Scientist: The target is a four helix bundle protein from Bacteria candidate phyla.

Target sequence: MEVKYRAFYLSINIIKFLEKLSYKVSLKIISDQLIRCITSVGANIVEAKASSSKREFLNYFQISLKSANEAKYWLAMLRELLPEEGKNINVFIQELDEISRIIGTSVLTMKGKRSL

Starting minibinder: DDDADDFGGGFYSRRARRLLLRFFKLFAKFEDGDHSEELREEAEDIAEEFLRLMESEIREAESDEAREGLRQFDETMRPQLRFMMEIIDAALQ

Co-folded model of the target and the binder:
Amino acid sequence: MEVKYRAFYLSINIIKFLEKLSYKVSLKIISDQLIRCITSVGANIVEAKASSSKREFLNYFQISLKSANEAKYWLAMLRELLPEEGKNINVFIQELDEISRIIGTSVLTMKGKRSL
Amino acid sequence: DDDADDFGGGFYSRRARRLLLRFFKLFAKFEDGDHSEELREEAEDIAEEFLRLMESEIREAESDEAREGLRQFDETMRPQLRFMMEIIDAALQ
Repeated sequence: MEVKYRAFYLSINIIKFLEKLSYKVSLKIISDQLIRCITSVGANIVEAKASSSKREFLNYFQISLKSANEAKYWLAMLRELLPEEGKNINVFIQELDEISRIIGTSVLTMKGKRSL
Repeated sequence: DDDADDFGGGFYSRRARRLLLRFFKLFAKFEDGDHSEELREEAEDIAEEFLRLMESEIREAESDEAREGLRQFDETMRPQLRFMMEIIDAALQ
């Protein structure tokens, strides 16, 4: 499955999971931040694929990577606050790690070529 | 899996992230009923330490990219910490 579709469905699954959480302020703040950055992962992959230059492509992938790293941070915070949800949260973190590796490999390859 | 993290320098310092986690854990205890003055004082101390740390790290950032990442993190979290402290303070009046 192409990485942009993986990012899209991961976002949907995370949002559905967050909708089931209790209405505590701590969880709401973390949820809002997580939604912002997880949807940014996919949005920037789409922008990269529509780009017209390697410089533009690399920039969007780097933004997507940053967003993915931040999303992992918010997921880890949820796991600390909701240990009973740890298995579900770990599934999300694993998928995000795989997406990050795909993006990061592309970024490193482009940086090596560009620096030469 | 942090071993595959060659994608990102840590724009967000480990210390800043740990302070924020500590604050959120204290706020979760507050939401569970711990309205003690000790909790309020600890939460305030953590929030103040986070603010000082972010100011220092932004000032001392090694690149424009790192500085911008730190600014964005600070701008996102600063109003959230203030809001959460207002909730704690209101409950203790």

All structures and binding outcomes here are computed predictions, with nothing measured.

What happens with Q80→H and M84→K? Both original residues sit in the binder's third helix, against the target's I29.

Colleague: That mutant comes out far behind in the prediction, with no reliable placement on the target. Burying a charged lysine against isoleucine is probably costly, though the histidine could share the blame. The starting design remains our template, the best design so far.

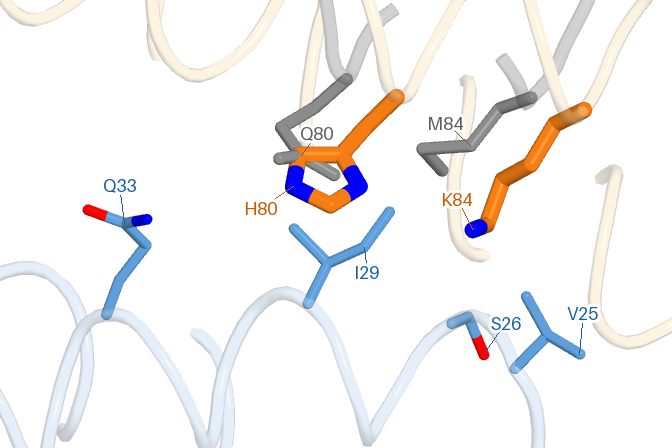
Q80→H and M84→K near target V25, S26, I29 and Q33, with old side chains gray, new ones orange and target residues blue. Only one of the repeated predictions is pictured each time, with dashes for its possible hydrogen bonds; the text counts only contacts that most of the models share.

Scientist: What about E31→L, in the binder's first helix? The glutamate touches target K24 and V25, and hydrogen bonds to the backbone of V25 and S26 and to the S26 side chain.

Colleague: It is predicted to bind much more weakly, and its position becomes uncertain. Leucine's side chain cannot hydrogen bond, so the mutation likely removes an anchor at the start of that target helix.

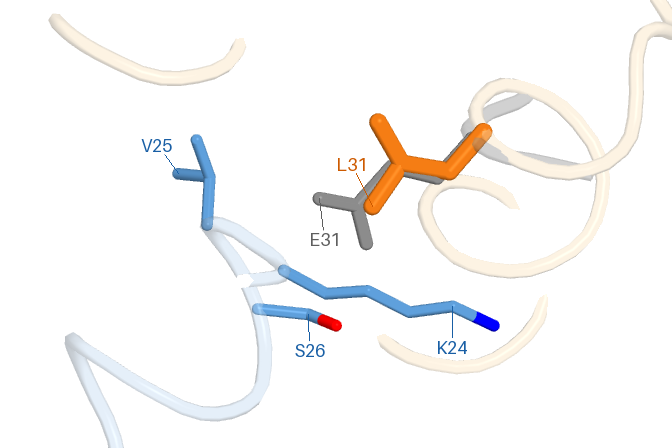
E31→L laid onto the template's pose, beside target K24, V25 and S26.

Scientist: Take L21→K with F27→L, also in the first helix. L21 rests against target M77 and E80, and F27 against V25 and S26.

Colleague: The modelled interface deteriorates sharply, leaving no dependable arrangement. Lysine may suit the target's methionine poorly, and leucine offers less surface than phenylalanine, but I can't separate their effects.

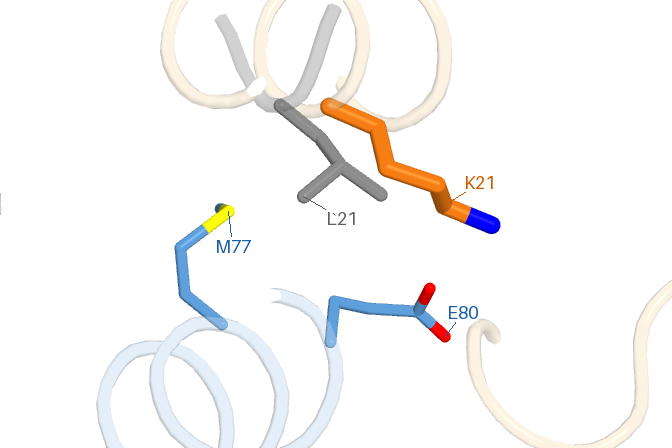
L21→K beside target M77 and E80.

Scientist: And F24→D with K25→V? The binder's F24 nestles among target S26, I29, I30 and M77. Its neighbor K25 forms a salt bridge with E80 and touches L81.

Colleague: A large predicted loss, with no convincing bound structure. Aspartate would put a charge into a mostly hydrophobic patch, while valine cannot keep the salt bridge. Either could do damage.

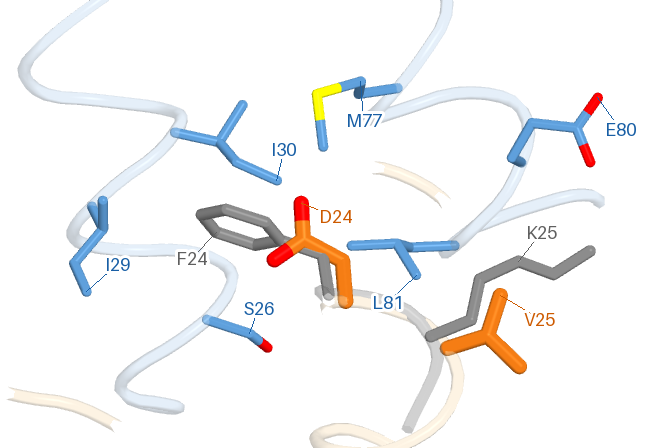
F24→D and K25→V laid onto the template's pose, near target S26, I29, I30, M77, E80 and L81.

Scientist: Suppose K25→E comes with T76→V. That lysine pairs with target E80, while the threonine, in the binder's third helix, only grazes Q33.

Colleague: This one underperforms in silico. The salt bridge is gone, E25 merely brushes target L81, and binder F27 loses S26. V76 still only grazes Q33. I suspect repulsion between E25 and the target's E80, although the mutations come as a pair.

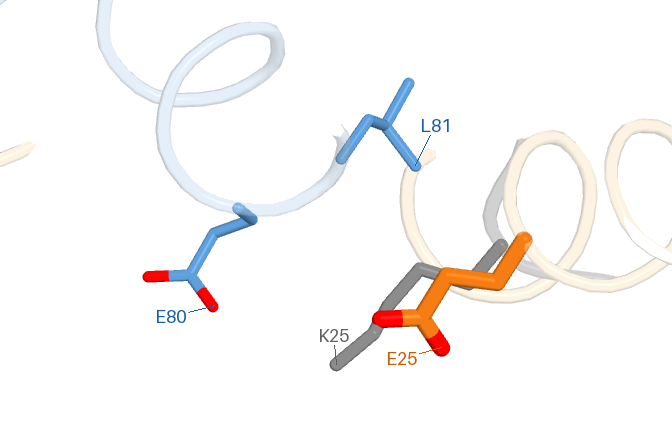
K25→E near target E80 and L81.

Scientist: How about A4→E with F24→D? A4, in the binder's opening loop, has no lasting target contact, whereas F24 fills the patch around I29, I30 and M77.

Colleague: It falls far behind in the prediction and finds no trustworthy placement. Both mutants containing F24→D fare very poorly, which points toward the aspartate, though neither isolates it.

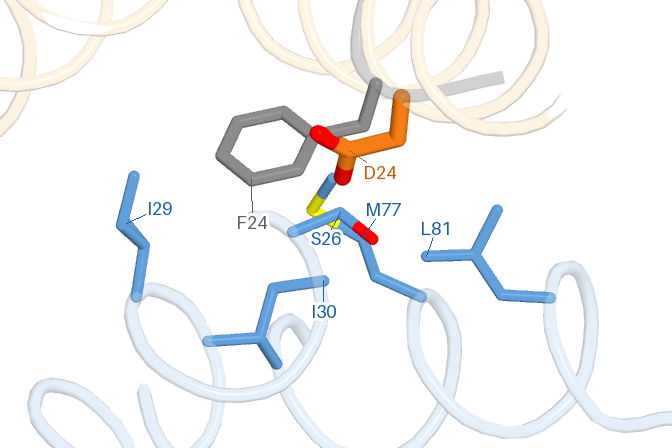
F24→D laid onto the template's pose, among target S26, I29, I30, M77 and L81.

Scientist: What does D32→N do? This aspartate in the binder's first helix forms a salt bridge with K24, in a target loop.

Colleague: The mutant is predicted to bind more tightly and becomes the template. N32 hydrogen bonds to K24, and binder F7 gains contact with target K72. A neutral polar partner seems sufficient for that lysine, though the contacts don't establish why it is favored.

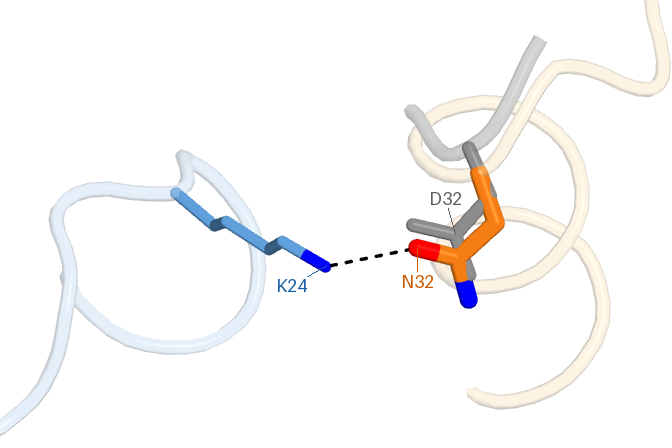
D32→N beside target K24.

Scientist: On that template, what about L21→H? The leucine lies against target M77 and E80.

Colleague: It comes out behind in the prediction, so we keep leucine. Histidine retains target M77 but loses E80, even as binder F24 picks up W74 and the binder's M77 reaches Q33. A rigid, polar ring may fit here less well than an aliphatic chain.

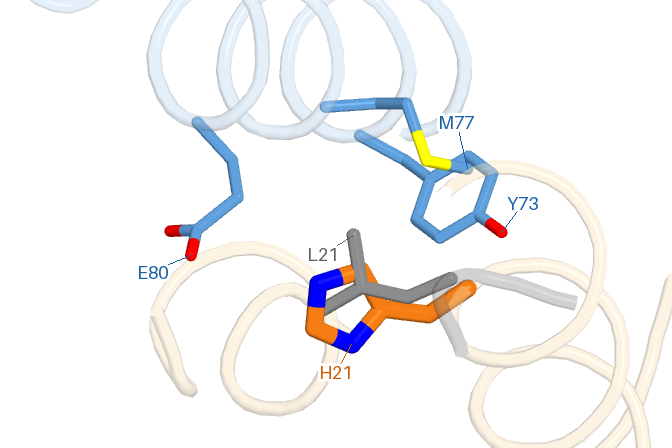
L21→H near target Y73, M77 and E80.

Scientist: Consider R17→Q in the binder's first helix. The arginine leans on target Y73, and a backbone hydrogen bond also links them.

Colleague: The modelled interface improves, and we carry Q17 forward. Both interactions with Y73 survive, but the binder shifts. Its Y12 gains target W74 and its F73 gains E70, while A4 loses A76 and F7 leaves K72 and A76. Arginine's charge appears unnecessary, and the benefit may come from the repositioning.

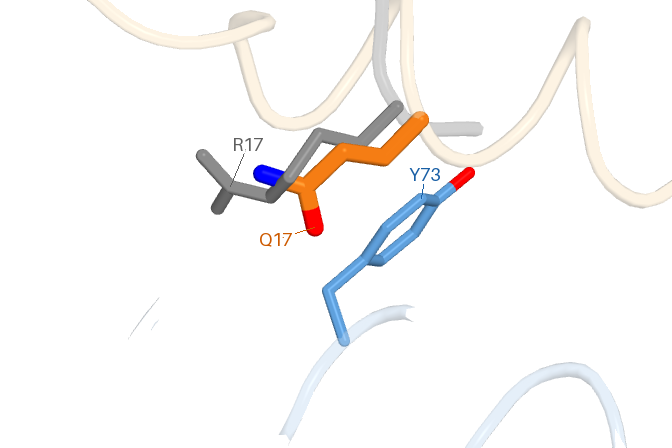
R17→Q beside target Y73.

Scientist: What if L21→M is combined with T76→N? The leucine contacts target M77 and E80, and the threonine makes only glancing contact with Q33.

Colleague: Together they outperform the template in silico, and both are kept. M21 preserves the leucine's contacts, and N76 hydrogen bonds to target Q33. That bond is a plausible explanation, but flexible, hydrophobic methionine may also fit better, so neither gets sole credit.

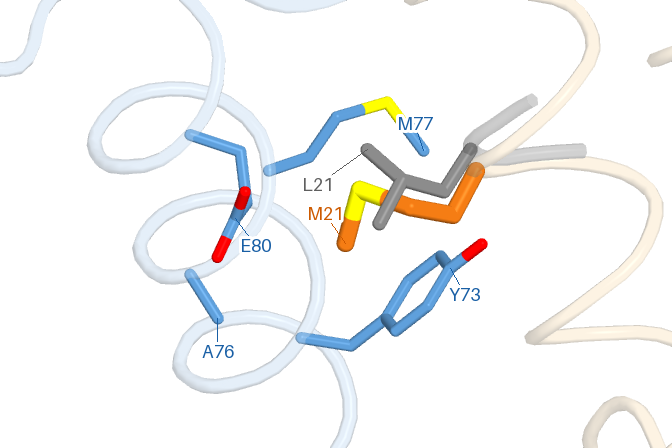
L21→M near target Y73, A76, M77 and E80.

Scientist: And G69→D? This glycine in the binder's third helix makes no consistent contact with the target.

Colleague: That is a predicted loss, so glycine stays. D69 does form a salt bridge with target K66, binder G9 gains a backbone hydrogen bond to N69, and F24 reaches W74. However, binder F7 loses L65 and F73 loses E70. Perhaps the charge pair doesn't repay the disturbance around it.

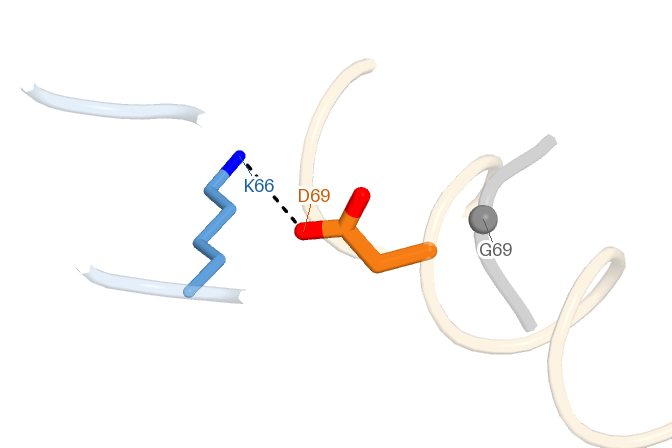
G69→D beside target K66.

Scientist: How does D5→P fare? The aspartate is in the binder's opening loop, without a regular partner on the target.

Colleague: The prediction is essentially unchanged, and so is the template. P5 just skims target N69. Proline restricts the backbone, but alone it seems to offer the interface little.

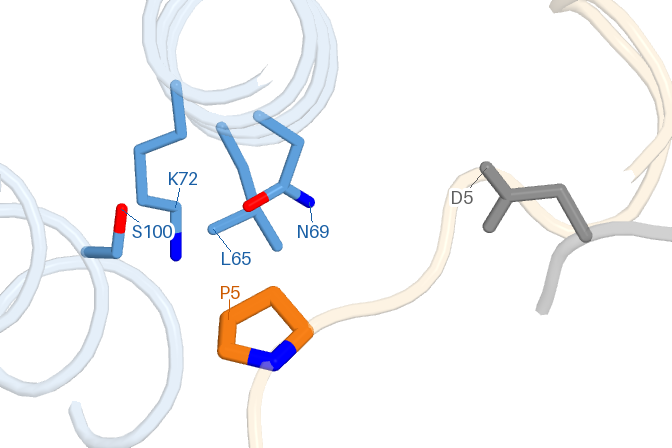
D5→P, with the old binder laid onto the new pose, near target L65, N69, K72 and S100.

Scientist: What about F27→I, where the binder's ring covers target V25 and S26?

Colleague: Predicted binding is far weaker, and we keep phenylalanine. I27 touches S26 but loses V25. Binder E65 also loses its salt bridge with target K66, although K25 gains packing against E80. Hydrophobicity alone seems insufficient here, and the ring's reach probably matters. That also fits the earlier mutant containing F27→L.

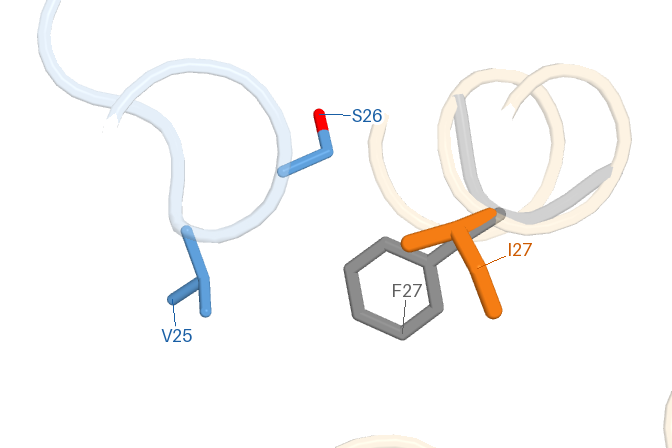
F27→I beside target V25 and S26.

Scientist: Take F7→Y in the binder's loop. In this template, F7 touches target L65 and K66 and shares a backbone hydrogen bond with K66.

Colleague: It comes out about level in the prediction, so the template stands. Y7 holds no steady contact with the target, which suggests that those particular loop contacts contribute little.

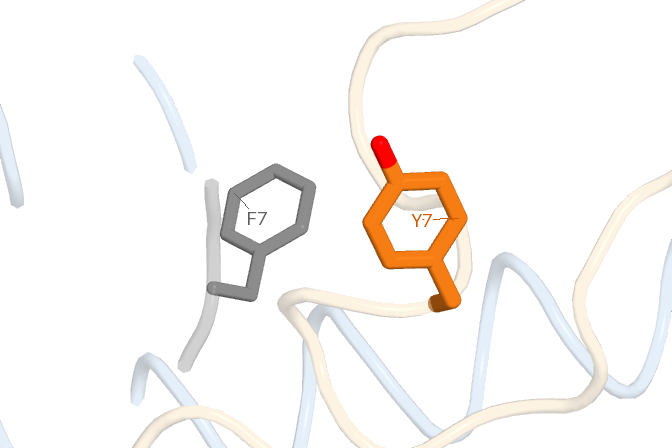
F7→Y, with the old binder laid onto the new pose and no target residue close enough to draw.

Scientist: Suppose A4→L accompanies D5→P. Neither original loop residue keeps in contact with the target in this template.

Colleague: The pair comes out ahead in the prediction and joins the template. L4 only brushes target Y73, and P5 has no stable contact. Binder F7 trades L65 for K72, Y73 and A76, while L20 loses W74 and E65 loses its salt bridge to K66. Since proline alone makes no difference, leucine appears to matter, by itself or with proline, perhaps by repositioning the loop.

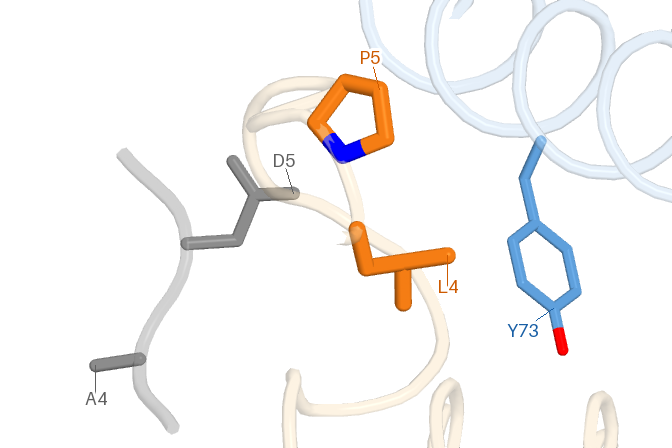
A4→L and D5→P, with the old binder laid onto the new pose, near target Y73.

Scientist: What happens with N76→Q? The binder's asparagine hydrogen bonds to target Q33.

Colleague: The modelled interface deteriorates, so asparagine stays. Q76 bonds to target R36 instead. Binder L20 gains Y73, W74 and M77, but F7 loses K72 and A76, and G9 loses its backbone bond to N69. The amide is the same, so the extra length probably makes it a poorer match for Q33.

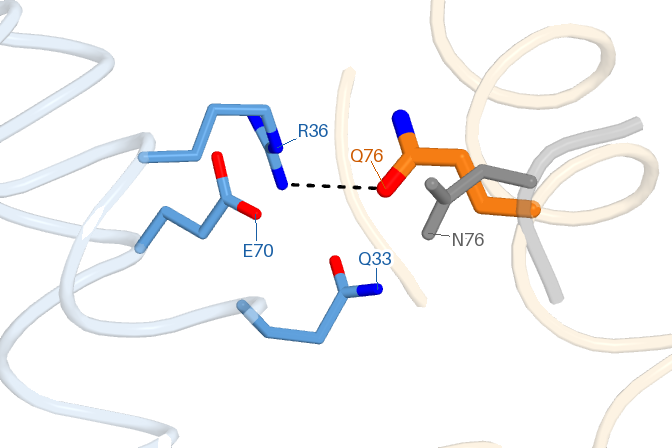
N76→Q near target Q33, R36 and E70.

Scientist: And K25→N with M77→E? The binder's K25 has its salt bridge to target E80, and the binder's M77, in the third helix, lies against Q33 and W74.

Colleague: That mutant underperforms badly in silico and is set aside. N25 touches and hydrogen bonds to E80, while E77 bonds to Q33 and still meets W74. Binder L20 gains Y73, but G9 and F11 lose N69, and F73 loses E70. The new hydrogen bonds may not make up for losing a charge pair and placing a carboxylate against tryptophan. Each mutation's share is unclear.

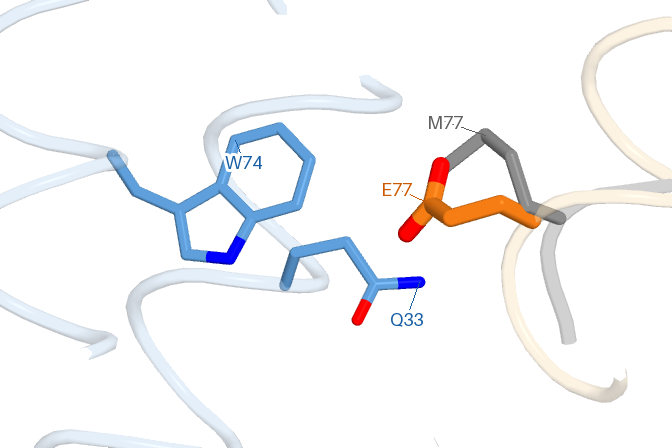
Binder M77→E beside target Q33 and W74.

Scientist: What about Q80→N? The binder's glutamine rests against target I29.

Colleague: There is no appreciable predicted change, so we retain glutamine. N80 still touches I29, suggesting that either amide is long enough.

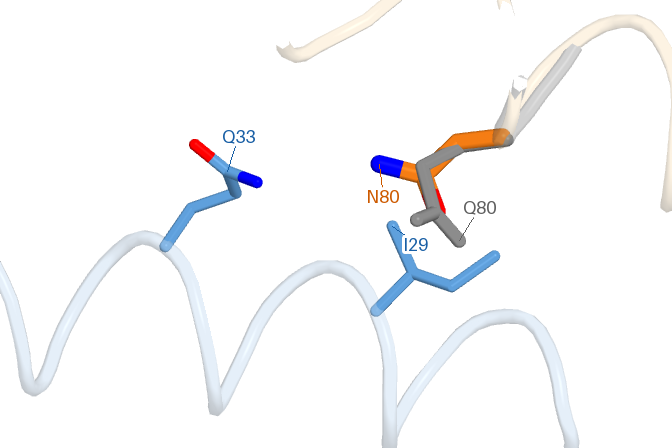
Q80→N near target I29 and Q33.

Scientist: Which design is best overall, then?

Colleague: The template carrying A4→L, D5→P, R17→Q, L21→M, D32→N and T76→N. It is predicted to bind much more tightly than the starting design, and its interface is modelled with confidence.

Its sequence: DDDLPDFGGGFYSRRAQRLLMRFFKLFAKFENGDHSEELREEAEDIAEEFLRLMESEIREAESDEAREGLRQFDENMRPQLRFMMEIIDAALQ

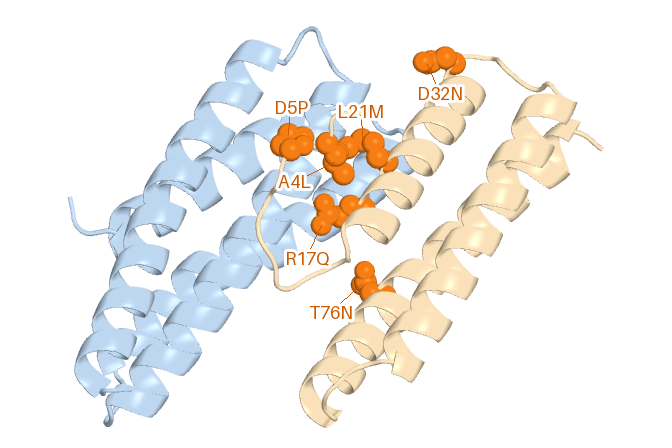
The whole final complex, with the target pale blue, the binder pale orange and side chains that differ from the start as orange spheres.

Scientist: So what does this target want from a binder?

Colleague: The predictions favor hydrophobic cover, with aromatic rings at binder position 24, against target I29, I30, W74 and M77, and at 27, over V25 and S26. Methionine or leucine suits position 21, beside target M77. The binder's own M77 and M84 meet W74 and I29, and F7 and F11 lie along Y73, although the loop's contacts look changeable.

Around that core, they favor well-placed polar groups. Binder E31 bonds to target V25 and S26, K25 pairs with E80, and neutral amides at 17, 32 and 76 meet Y73, K24 and Q33.

They disfavor a nonpolar replacement for E31, a smaller side chain at 27, histidine at 21 and a longer amide at 76. Charges in the hydrophobic contacts and loss of K25 also look harmful, though that evidence comes from paired mutations. An added salt bridge, as at binder position 69, can still bring a predicted loss, so judge each new contact alongside those it displaces.